# Minibinder design against a cytidyltransferase-like domain-containing protein

The target was a cytidyltransferase-like domain-containing protein from Candidatus Woesebacteria, possibly just one domain of it.

Target sequence: MAPEYEYVNTENKKICPVEEIASIITEAKKQGEKVGLITGCFDILHKGHIDLFRQAKQNVDILVVGIDRDETARLKGSQRPVNDIASRCEALAELMSVDLVFPMPFTLQEYTSSVENIALFEDLTKKIKPDCLITNPISDDFWEEKFDRAKKLGIDFIGLSSPRPTSSTSIAEKIQKEF

Starting binder: MVEALKKRIEEIISDGDYSPEEISEAVSDLVEEVFRATKDDDEPSEELKKMLSVVIKMLRELKRRNQ

Modelled complex:
Amino acid sequence: MAPEYEYVNTENKKICPVEEIASIITEAKKQGEKVGLITGCFDILHKGHIDLFRQAKQNVDILVVGIDRDETARLKGSQRPVNDIASRCEALAELMSVDLVFPMPFTLQEYTSSVENIALFEDLTKKIKPDCLITNPISDDFWEEKFDRAKKLGIDFIGLSSPRPTSSTSIAEKIQKEF
Amino acid sequence: MVEALKKRIEEIISDGDYSPEEISEAVSDLVEEVFRATKDDDEPSEELKKMLSVVIKMLRELKRRNQ
Repeated sequence: MAPEYEYVNTENKKICPVEEIASIITEAKKQGEKVGLITGCFDILHKGHIDLFRQAKQNVDILVVGIDRDETARLKGSQRPVNDIASRCEALAELMSVDLVFPMPFTLQEYTSSVENIALFEDLTKKIKPDCLITNPISDDFWEEKFDRAKKLGIDFIGLSSPRPTSSTSIAEKIQKEF
Repeated sequence: MVEALKKRIEEIISDGDYSPEEISEAVSDLVEEVFRATKDDDEPSEELKKMLSVVIKMLRELKRRNQ
């Protein structure tokens, strides 16, 4: 059963299943375009995310963002995600700096760098074949895994950070305290 | 190379006047330099990556304290 393949956004051309992304990237690289890959949850969008995507886009011709499924995001807390995967994909697709968005074609059993999870992301990266992996190592708990993956696969790793980073968790905590 | 990176890290840490913005820029440069340095060499790259991991954890803590 492959329920991930049923999420196809017919109204936004930036949102594609991963197989279609891989095909687009193959053609773009033949034309000499540099492709970057960011992956994450991106539940409550904030300025730190916007700065990351803007800086990432300055380093590549095409910025591709993979978004965690709801089941994976739920591992971060029982009330997560605040926004479902369709909403998160649509929000990112509206950003000028984000060229392509895909929902992850898998869920995780645990929110860790297990051997199984590492293999899933490695297979994903081999399928998409980006020129670089991009993240903010200050806010991304999995930056080391991404660093190791880039080295293993012979692609670039770009660590970006923004001044005064904000997180979805920090925003949620402030909202709770208002009540 | 490792010694140059170690000295840069020590200077950033020992000078308590860095702003969160300056720390963030230093981390981006450091990550790029470490990744470039480790691309072709496994033994030095493991030590250097561990140093980078320690630095990032320290900078996360420093930024947390300054908020």

All structures and effects described here were computed, and none came from measurement.

## The loop between helices 2 and 3

The first mutant was p.Ala4Lys/p.Asp42Pro. In the binder, Ala4 of helix 1 had no steady target contact, while Asp42 in the loop formed a salt bridge with target Lys151. The pair was predicted to improve binding and was carried forward. Pro42 only grazed Lys151, and binder Lys63 gained a hydrogen bond to the backbone of target Ser162. Proline may have stiffened the loop, though neither substitution was tested alone.

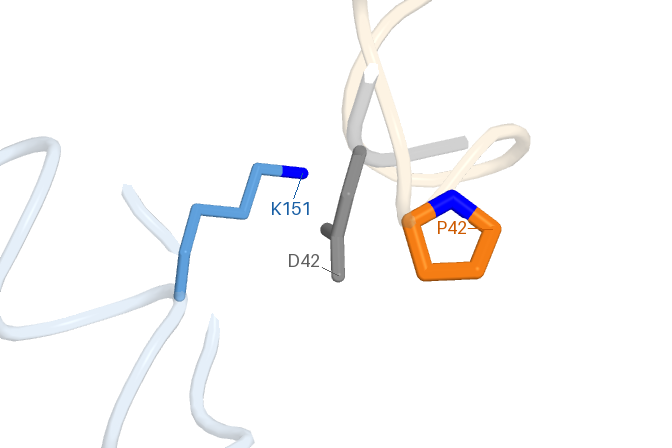
The p.Asp42Pro substitution beside target Lys151, with the old side chain gray, the new one orange and the target blue. In every panel, a dashed line is a polar contact in that particular model; the text follows the consensus of the predictions, so the two can differ.

## Contacts around target Pro137 and Ile138

In p.Leu59Lys/p.Gln67Leu, the original Leu59 of helix 3 lay against target Ile138, and the terminal Gln67 brushed target Pro165 and Thr166. This mutant was predicted to impair binding greatly compared with the best design so far. Lys59 still met Ile138, Leu67 had no steady contact, and the binder shifted, separating its Phe35 from target Phe147. A charge beside the nonpolar Ile138 may have been costly.

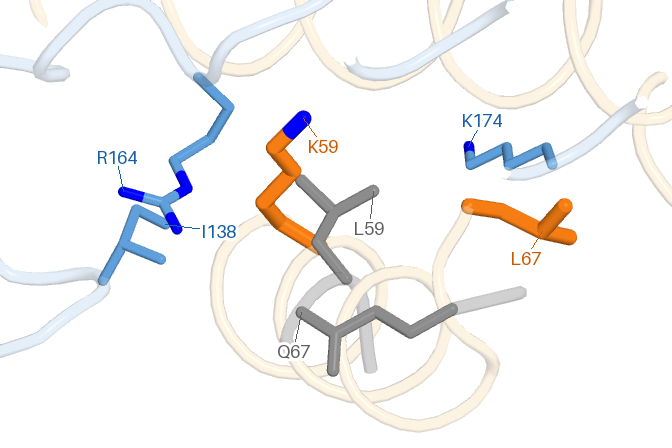
The p.Leu59Lys/p.Gln67Leu substitutions with target Ile138, Arg164 and Lys174.

Next came p.Phe35His/p.Ile56Val. Phe35 of helix 2 nestled among target Pro137, Trp143, Phe147, Phe157 and Gly159, and Ile56 of helix 3 touched target Pro137, Ile138 and Trp143. Binding was predicted to be severely impaired, and the binder could not be placed reliably. A polar ring and a shorter aliphatic side chain probably covered this hydrophobic patch less well.

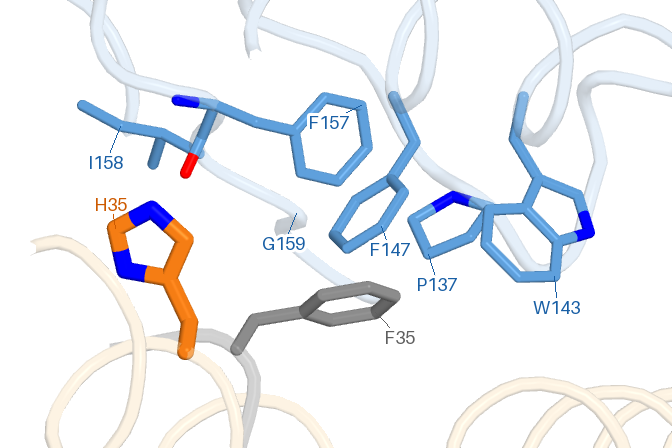
The p.Phe35His substitution, laid onto the earlier pose, among target Pro137, Trp143, Phe147 and Phe157.

Mutant p.Arg60Leu/p.Lys63Gln altered helix 3. Arg60 hydrogen-bonded to the target backbone at Pro137, Ile138 and Asp140, rested on Ile138 and formed a salt bridge with Asp141. Binder Lys63 bonded to the backbone of target Ser162 and touched Pro165. The substitutions were predicted to impair binding sharply, leaving no dependable pose. Leucine's side chain cannot donate hydrogen bonds, a plausible cause, although the loss of lysine could also have contributed.

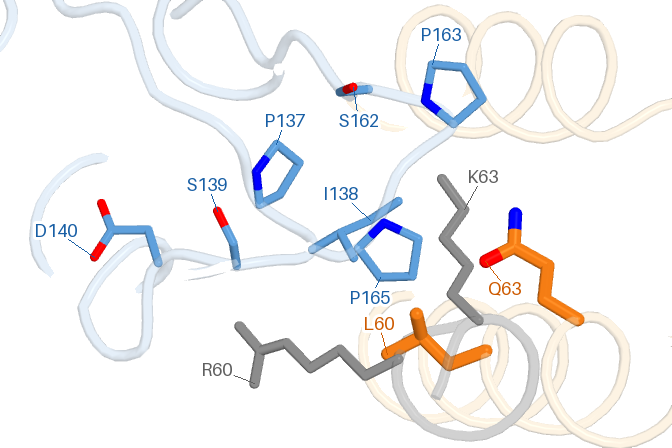
The p.Arg60Leu/p.Lys63Gln substitutions near target Pro137, Ile138, Asp140, Ser162 and Pro165.

## The target helix from Trp143 to Lys151

Before p.Asp41Ile/p.Glu46Lys/p.Ser53Ala, the binder's loop residue Asp41 and helix 3 residue Glu46 had no lasting target contact, and its Ser53 lightly touched target Trp143 and Glu144. This combination was predicted to improve binding greatly and became the best design so far. The pose shifted: Ile41 made a backbone hydrogen bond to target Lys151, Ala53 kept the light contacts, and binder Val31 gained packing against target Pro137, Ile138 and Leu160. Alanine favors helices, and removing acidic residues may have eased repulsion from target Glu144 and Asp148, but no single substitution could be credited.

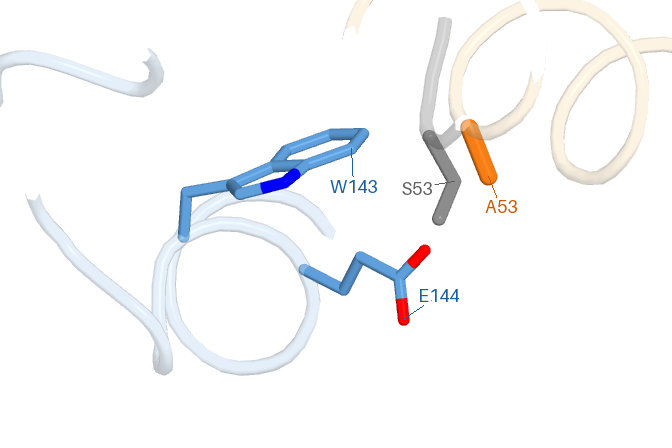
The p.Ser53Ala substitution beside target Trp143 and Glu144.

With p.Phe35Gly/p.Gln67Glu, the substitutions fell on Phe35, seated against the target's aromatic cluster, and Gln67, by then without a steady partner. A large impairment of binding was predicted, with no trustworthy placement. Glycine removes the whole ring and tends to destabilize helices, making it the likelier cause.

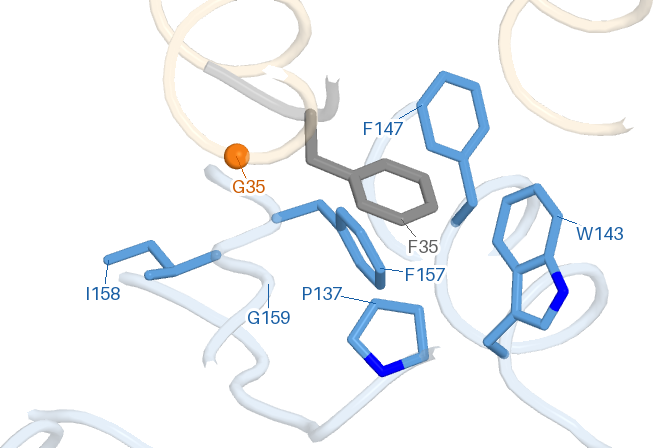
The p.Phe35Gly substitution facing target Pro137, Trp143, Phe147 and Phe157.

Mutant p.Ser28Val/p.Leu52Ala/p.Ala53Leu spanned helices 2 and 3. Ser28 had touched target Ser161, Leu52 had leaned on target Phe147, and Ala53 had skimmed target Trp143 and Glu144. It was predicted to impair binding heavily, and its pose was uncertain. Loss of the serine hydroxyl, thinner packing at position 52 and crowding at position 53 were all possible explanations.

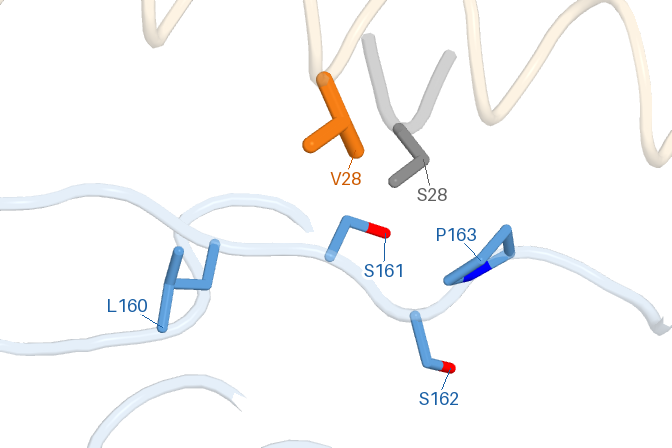
The p.Ser28Val substitution, laid onto the earlier pose, alongside target Leu160 to Pro163.

## The target loop from Ser161 to Pro165

In p.Leu52Phe/p.Lys63Tyr, aromatic rings replaced Leu52, which contacted target Phe147, and Lys63, which hydrogen-bonded to target Ser161 and the Ser162 backbone. Binding was predicted to be greatly impaired. No reliable complex emerged, perhaps because the rigid rings fitted poorly where more flexible side chains had sat.

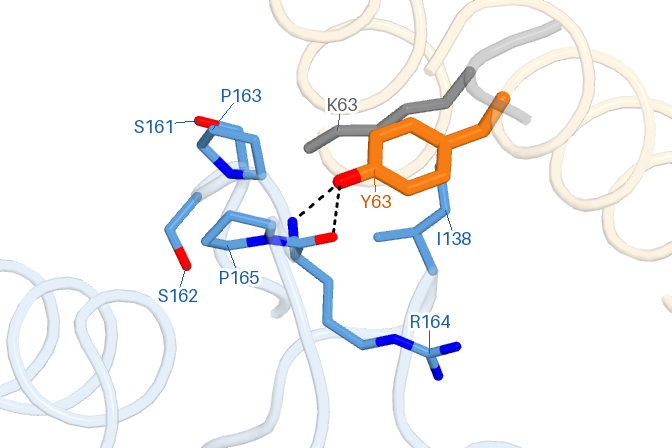
The p.Lys63Tyr substitution near target Ile138, Ser161, Ser162 and Pro165.

Neither residue replaced in p.Leu5Met/p.Asn66Leu, in helices 1 and 3 respectively, had a steady target contact. The mutant was predicted to improve binding, and both substitutions were kept. Leu66 now rested on target Pro165, while Met5 remained outside the interface. Binder Ser24 also gained contact with target Pro163, and binder Lys63 with target Ile138. Leucine against the nonpolar proline ring probably extended the interface, though a contribution from Met5 was not excluded.

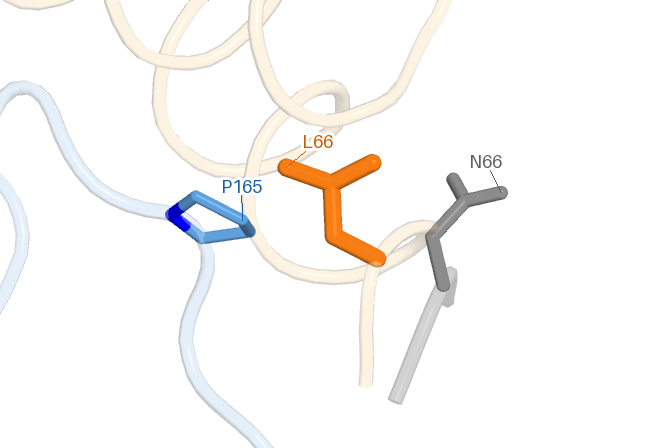
The p.Asn66Leu substitution next to target Pro165.

## Helix 2 and the target strand

Mutant p.Asp29Glu/p.Glu33Ala changed two helix 2 residues that lacked persistent target contacts. It was predicted to impair binding severely. The new residues found no steady partners either, and binder Val31 lost its contact with target Leu160. The contacts did not explain so large an effect.

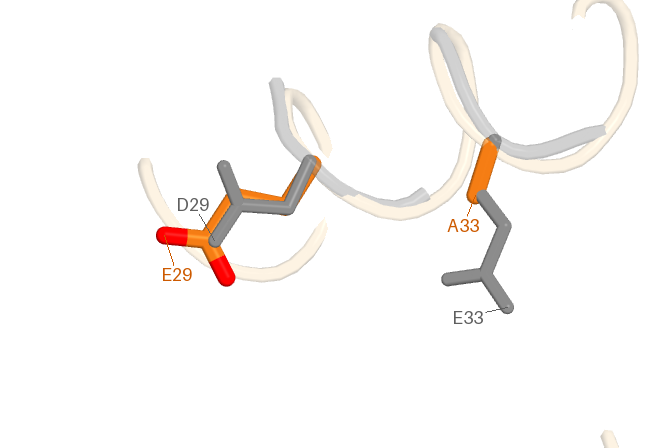
The p.Asp29Glu/p.Glu33Ala substitutions, with no target residue near enough to draw.

For p.Glu32Ser/p.Val54Ser, the old Glu32 lay against target Leu160, whereas Val54 of helix 3 was outside the interface. A large impairment of binding was predicted. Ser32 hydrogen-bonded to the backbone of target Gly159, Ser54 made no steady contact, and the pose moved, taking binder Val31 from target Ile138 and Gly159 toward Trp143 and Phe157. The new hydrogen bond was evidently not enough, and serine at position 54 may have weakened the binder's own packing.

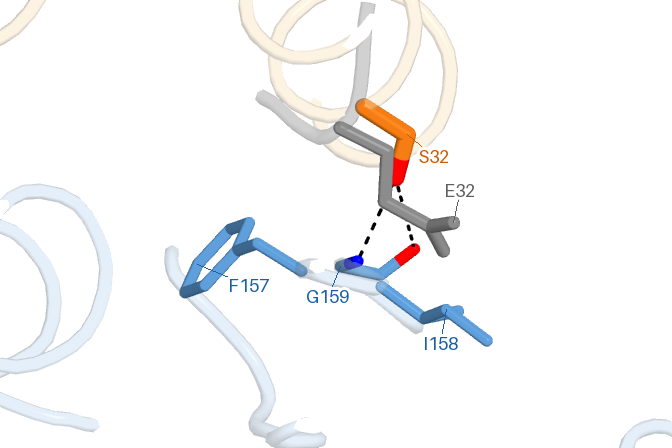
The p.Glu32Ser substitution beside target Phe157, Ile158 and Gly159.

Mutant p.Glu32Arg/p.Arg60Gln replaced Glu32, on target Leu160, and Arg60, with its bonds to the target backbone and Asp141. Binding was predicted to stay about the same, and the mutant was not adopted. Arg32 only brushed target Gln55, Gly159 and Leu160. Gln60 lost the salt bridge but retained the hydrogen bond to the backbone of target Pro137 and the packing against Ile138. This suggested that a hydrogen-bond donor mattered more than charge at position 60, unless Arg32 was masking a loss.

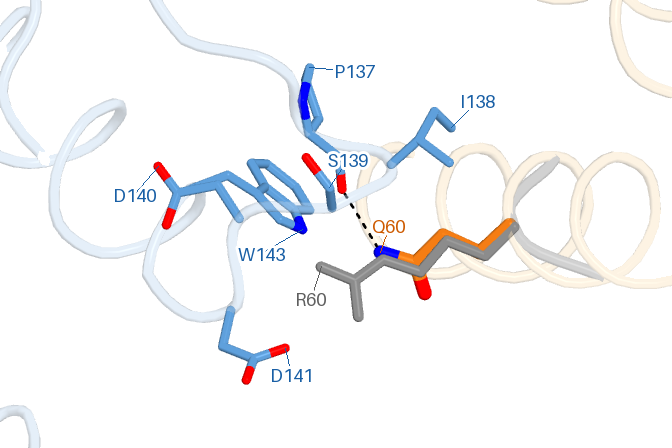
The p.Arg60Gln substitution with target Pro137 to Asp141 and Trp143.

In p.Val31Ile/p.Leu52Ala, the original Val31 was surrounded by target Pro137, Ile138, Gly159, Leu160 and Ser161, and binder Leu52 met target Phe147. The pair was predicted to impair binding greatly. Ile31 kept those neighbors except Leu160, while Ala52 lost Phe147 and merely grazed target Trp143. Alanine probably left a hydrophobic gap, although the bulkier isoleucine may also have fitted less well.

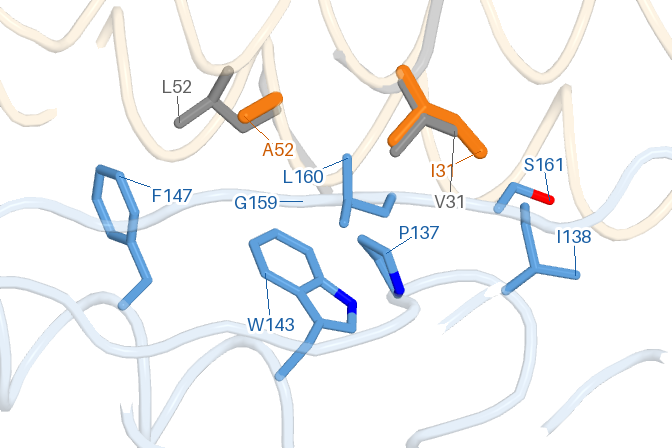
The p.Val31Ile/p.Leu52Ala substitutions among target Pro137, Ile138, Trp143, Phe147 and Leu160.

The same valine changed in p.Val31Gln/p.Arg60Met, together with the arginine that bonded to the target loop at Pro137 to Asp141. Here binding was predicted to be severely impaired, and the binder had no convincing placement. Glutamine likely brought a polar group into a largely nonpolar site, while methionine offered length without a side-chain hydrogen-bond donor.

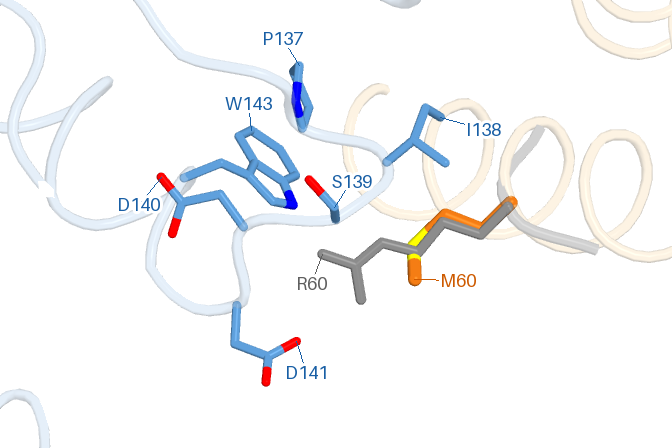
The p.Arg60Met substitution, laid onto the earlier pose, near target Pro137 to Asp141 and Trp143.

Before p.Ser28Asn/p.Ala53Ser, Ser28 hydrogen-bonded to the backbone of target Ser161 and touched Pro163, and binder Ala53 sat against target Trp143. The mutant was predicted to impair binding sharply. Asn28 kept the backbone bond, bonded further to Ser161 and reached target Leu160, but Ser53 had no steady contact. The binder shifted, drawing its Val31 off target Ile138, Gly159 and Leu160. The added polar contact apparently did not repay the lost packing.

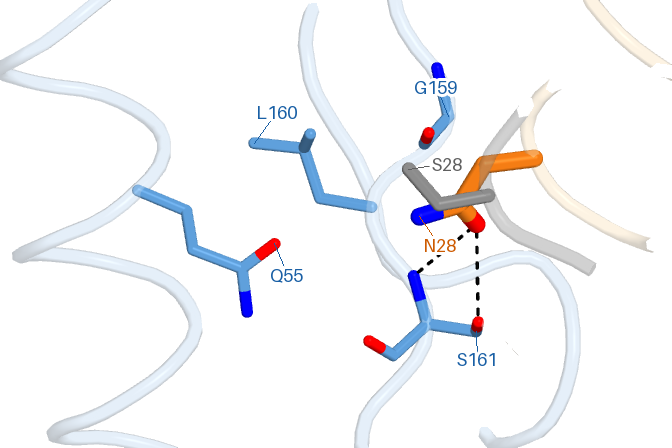
The p.Ser28Asn substitution beside target Gln55, Gly159, Leu160 and Ser161.

## Helix 3 and the aromatic cluster

Mutant p.Glu32Ser/p.Leu59Val/p.Arg60Ala shortened three binder side chains: Glu32 on target Leu160, Leu59 at the edge of target Ile138, and Arg60 bonded to the loop around it. Together they were predicted to impair binding greatly. Val59 and Ala60 both contacted Ile138, and Ser32 only skimmed target Gly159 and Leu160. Nonpolar contact probably could not replace the hydrogen bonding at position 60, though Ser32 had appeared in another impaired mutant and may have contributed.

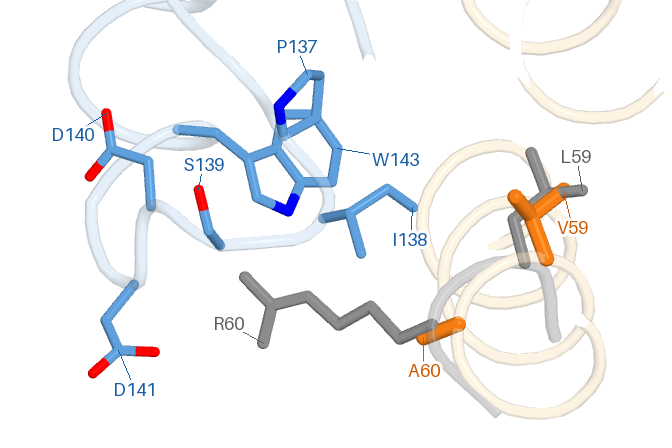
The p.Leu59Val/p.Arg60Ala substitutions with target Pro137 to Asp141 and Trp143.

In p.Ile41Arg/p.Lys49Gly/p.Leu66Asp, the old Ile41 had a backbone hydrogen bond to target Lys151, Lys49 lay across target Phe147 and paired with Asp148, and Leu66 covered target Pro165. A severe impairment of binding was predicted, without a dependable pose. Glycine would remove both packing and a salt bridge, and aspartate would suit the proline ring poorly, but the individual effects could not be separated.

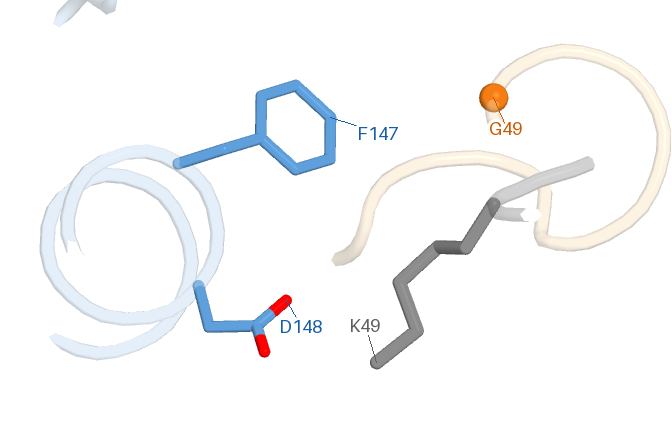
The p.Lys49Gly substitution, laid onto the earlier pose, opposite target Phe147 and Asp148.

Mutant p.Phe35His/p.Lys39Arg changed Phe35, in the target's aromatic cluster, and Lys39 of helix 2, which faintly contacted target Lys151 and Asp156. It was predicted to impair binding greatly, and the binder could not be positioned with confidence. Since lysine to arginine is conservative, the smaller, more polar ring was the likelier cause, consistent with both earlier mutants at position 35.

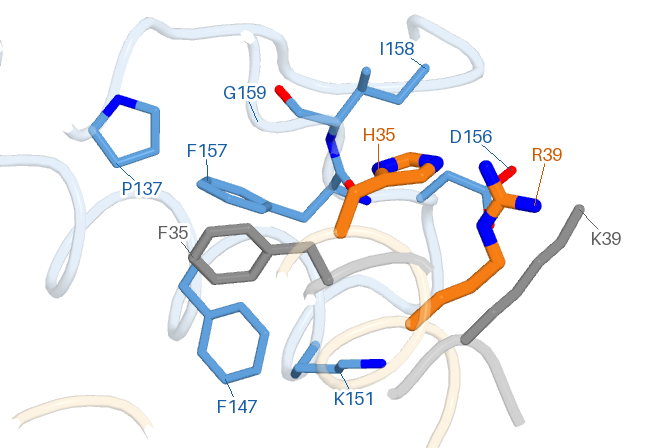
The p.Phe35His/p.Lys39Arg substitutions, laid onto the earlier pose, near target Phe147, Lys151, Asp156 and Phe157.

## The whole interface

The best design overall was p.Ala4Lys/p.Leu5Met/p.Asp41Ile/p.Asp42Pro/p.Glu46Lys/p.Ser53Ala/p.Asn66Leu. These substitutions were predicted to improve binding greatly over the start, and the interface was modelled with confidence.

Final binder: MVEKMKKRIEEIISDGDYSPEEISEAVSDLVEEVFRATKDIPEPSKELKKMLAVVIKMLRELKRRLQ

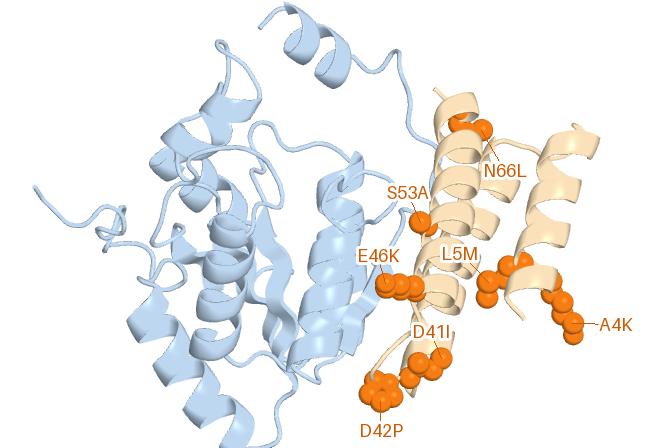
The final complex, with the target pale blue, the binder pale orange and side chains that differ from the start as orange spheres.

The predictions favored a hydrophobic center on the binder: Phe35 among the target's aromatic rings, a compact Val31 beside target Pro137 and Ile138, and aliphatic Leu52 and Ile56 with a small Ala53 against target Phe147 and Trp143. Around it they favored hydrogen-bond donors to the target backbone at binder positions 28, 60 and 63, with arginine or possibly glutamine at 60. The preferred design also paired its Lys49 with target Asp148, laid Leu66 on target Pro165 and had a less acidic loop containing Ile41 and Pro42.

The predictions disfavored mutants that made the center more polar, shrank binder positions 35 or 52, put nonpolar residues at 60, or added bulk at 52, 53 or 63. They also argued against assuming that positions without target contacts, such as 29 and 33, were free to change. Because substitutions always came in combination, each preference remained an inference.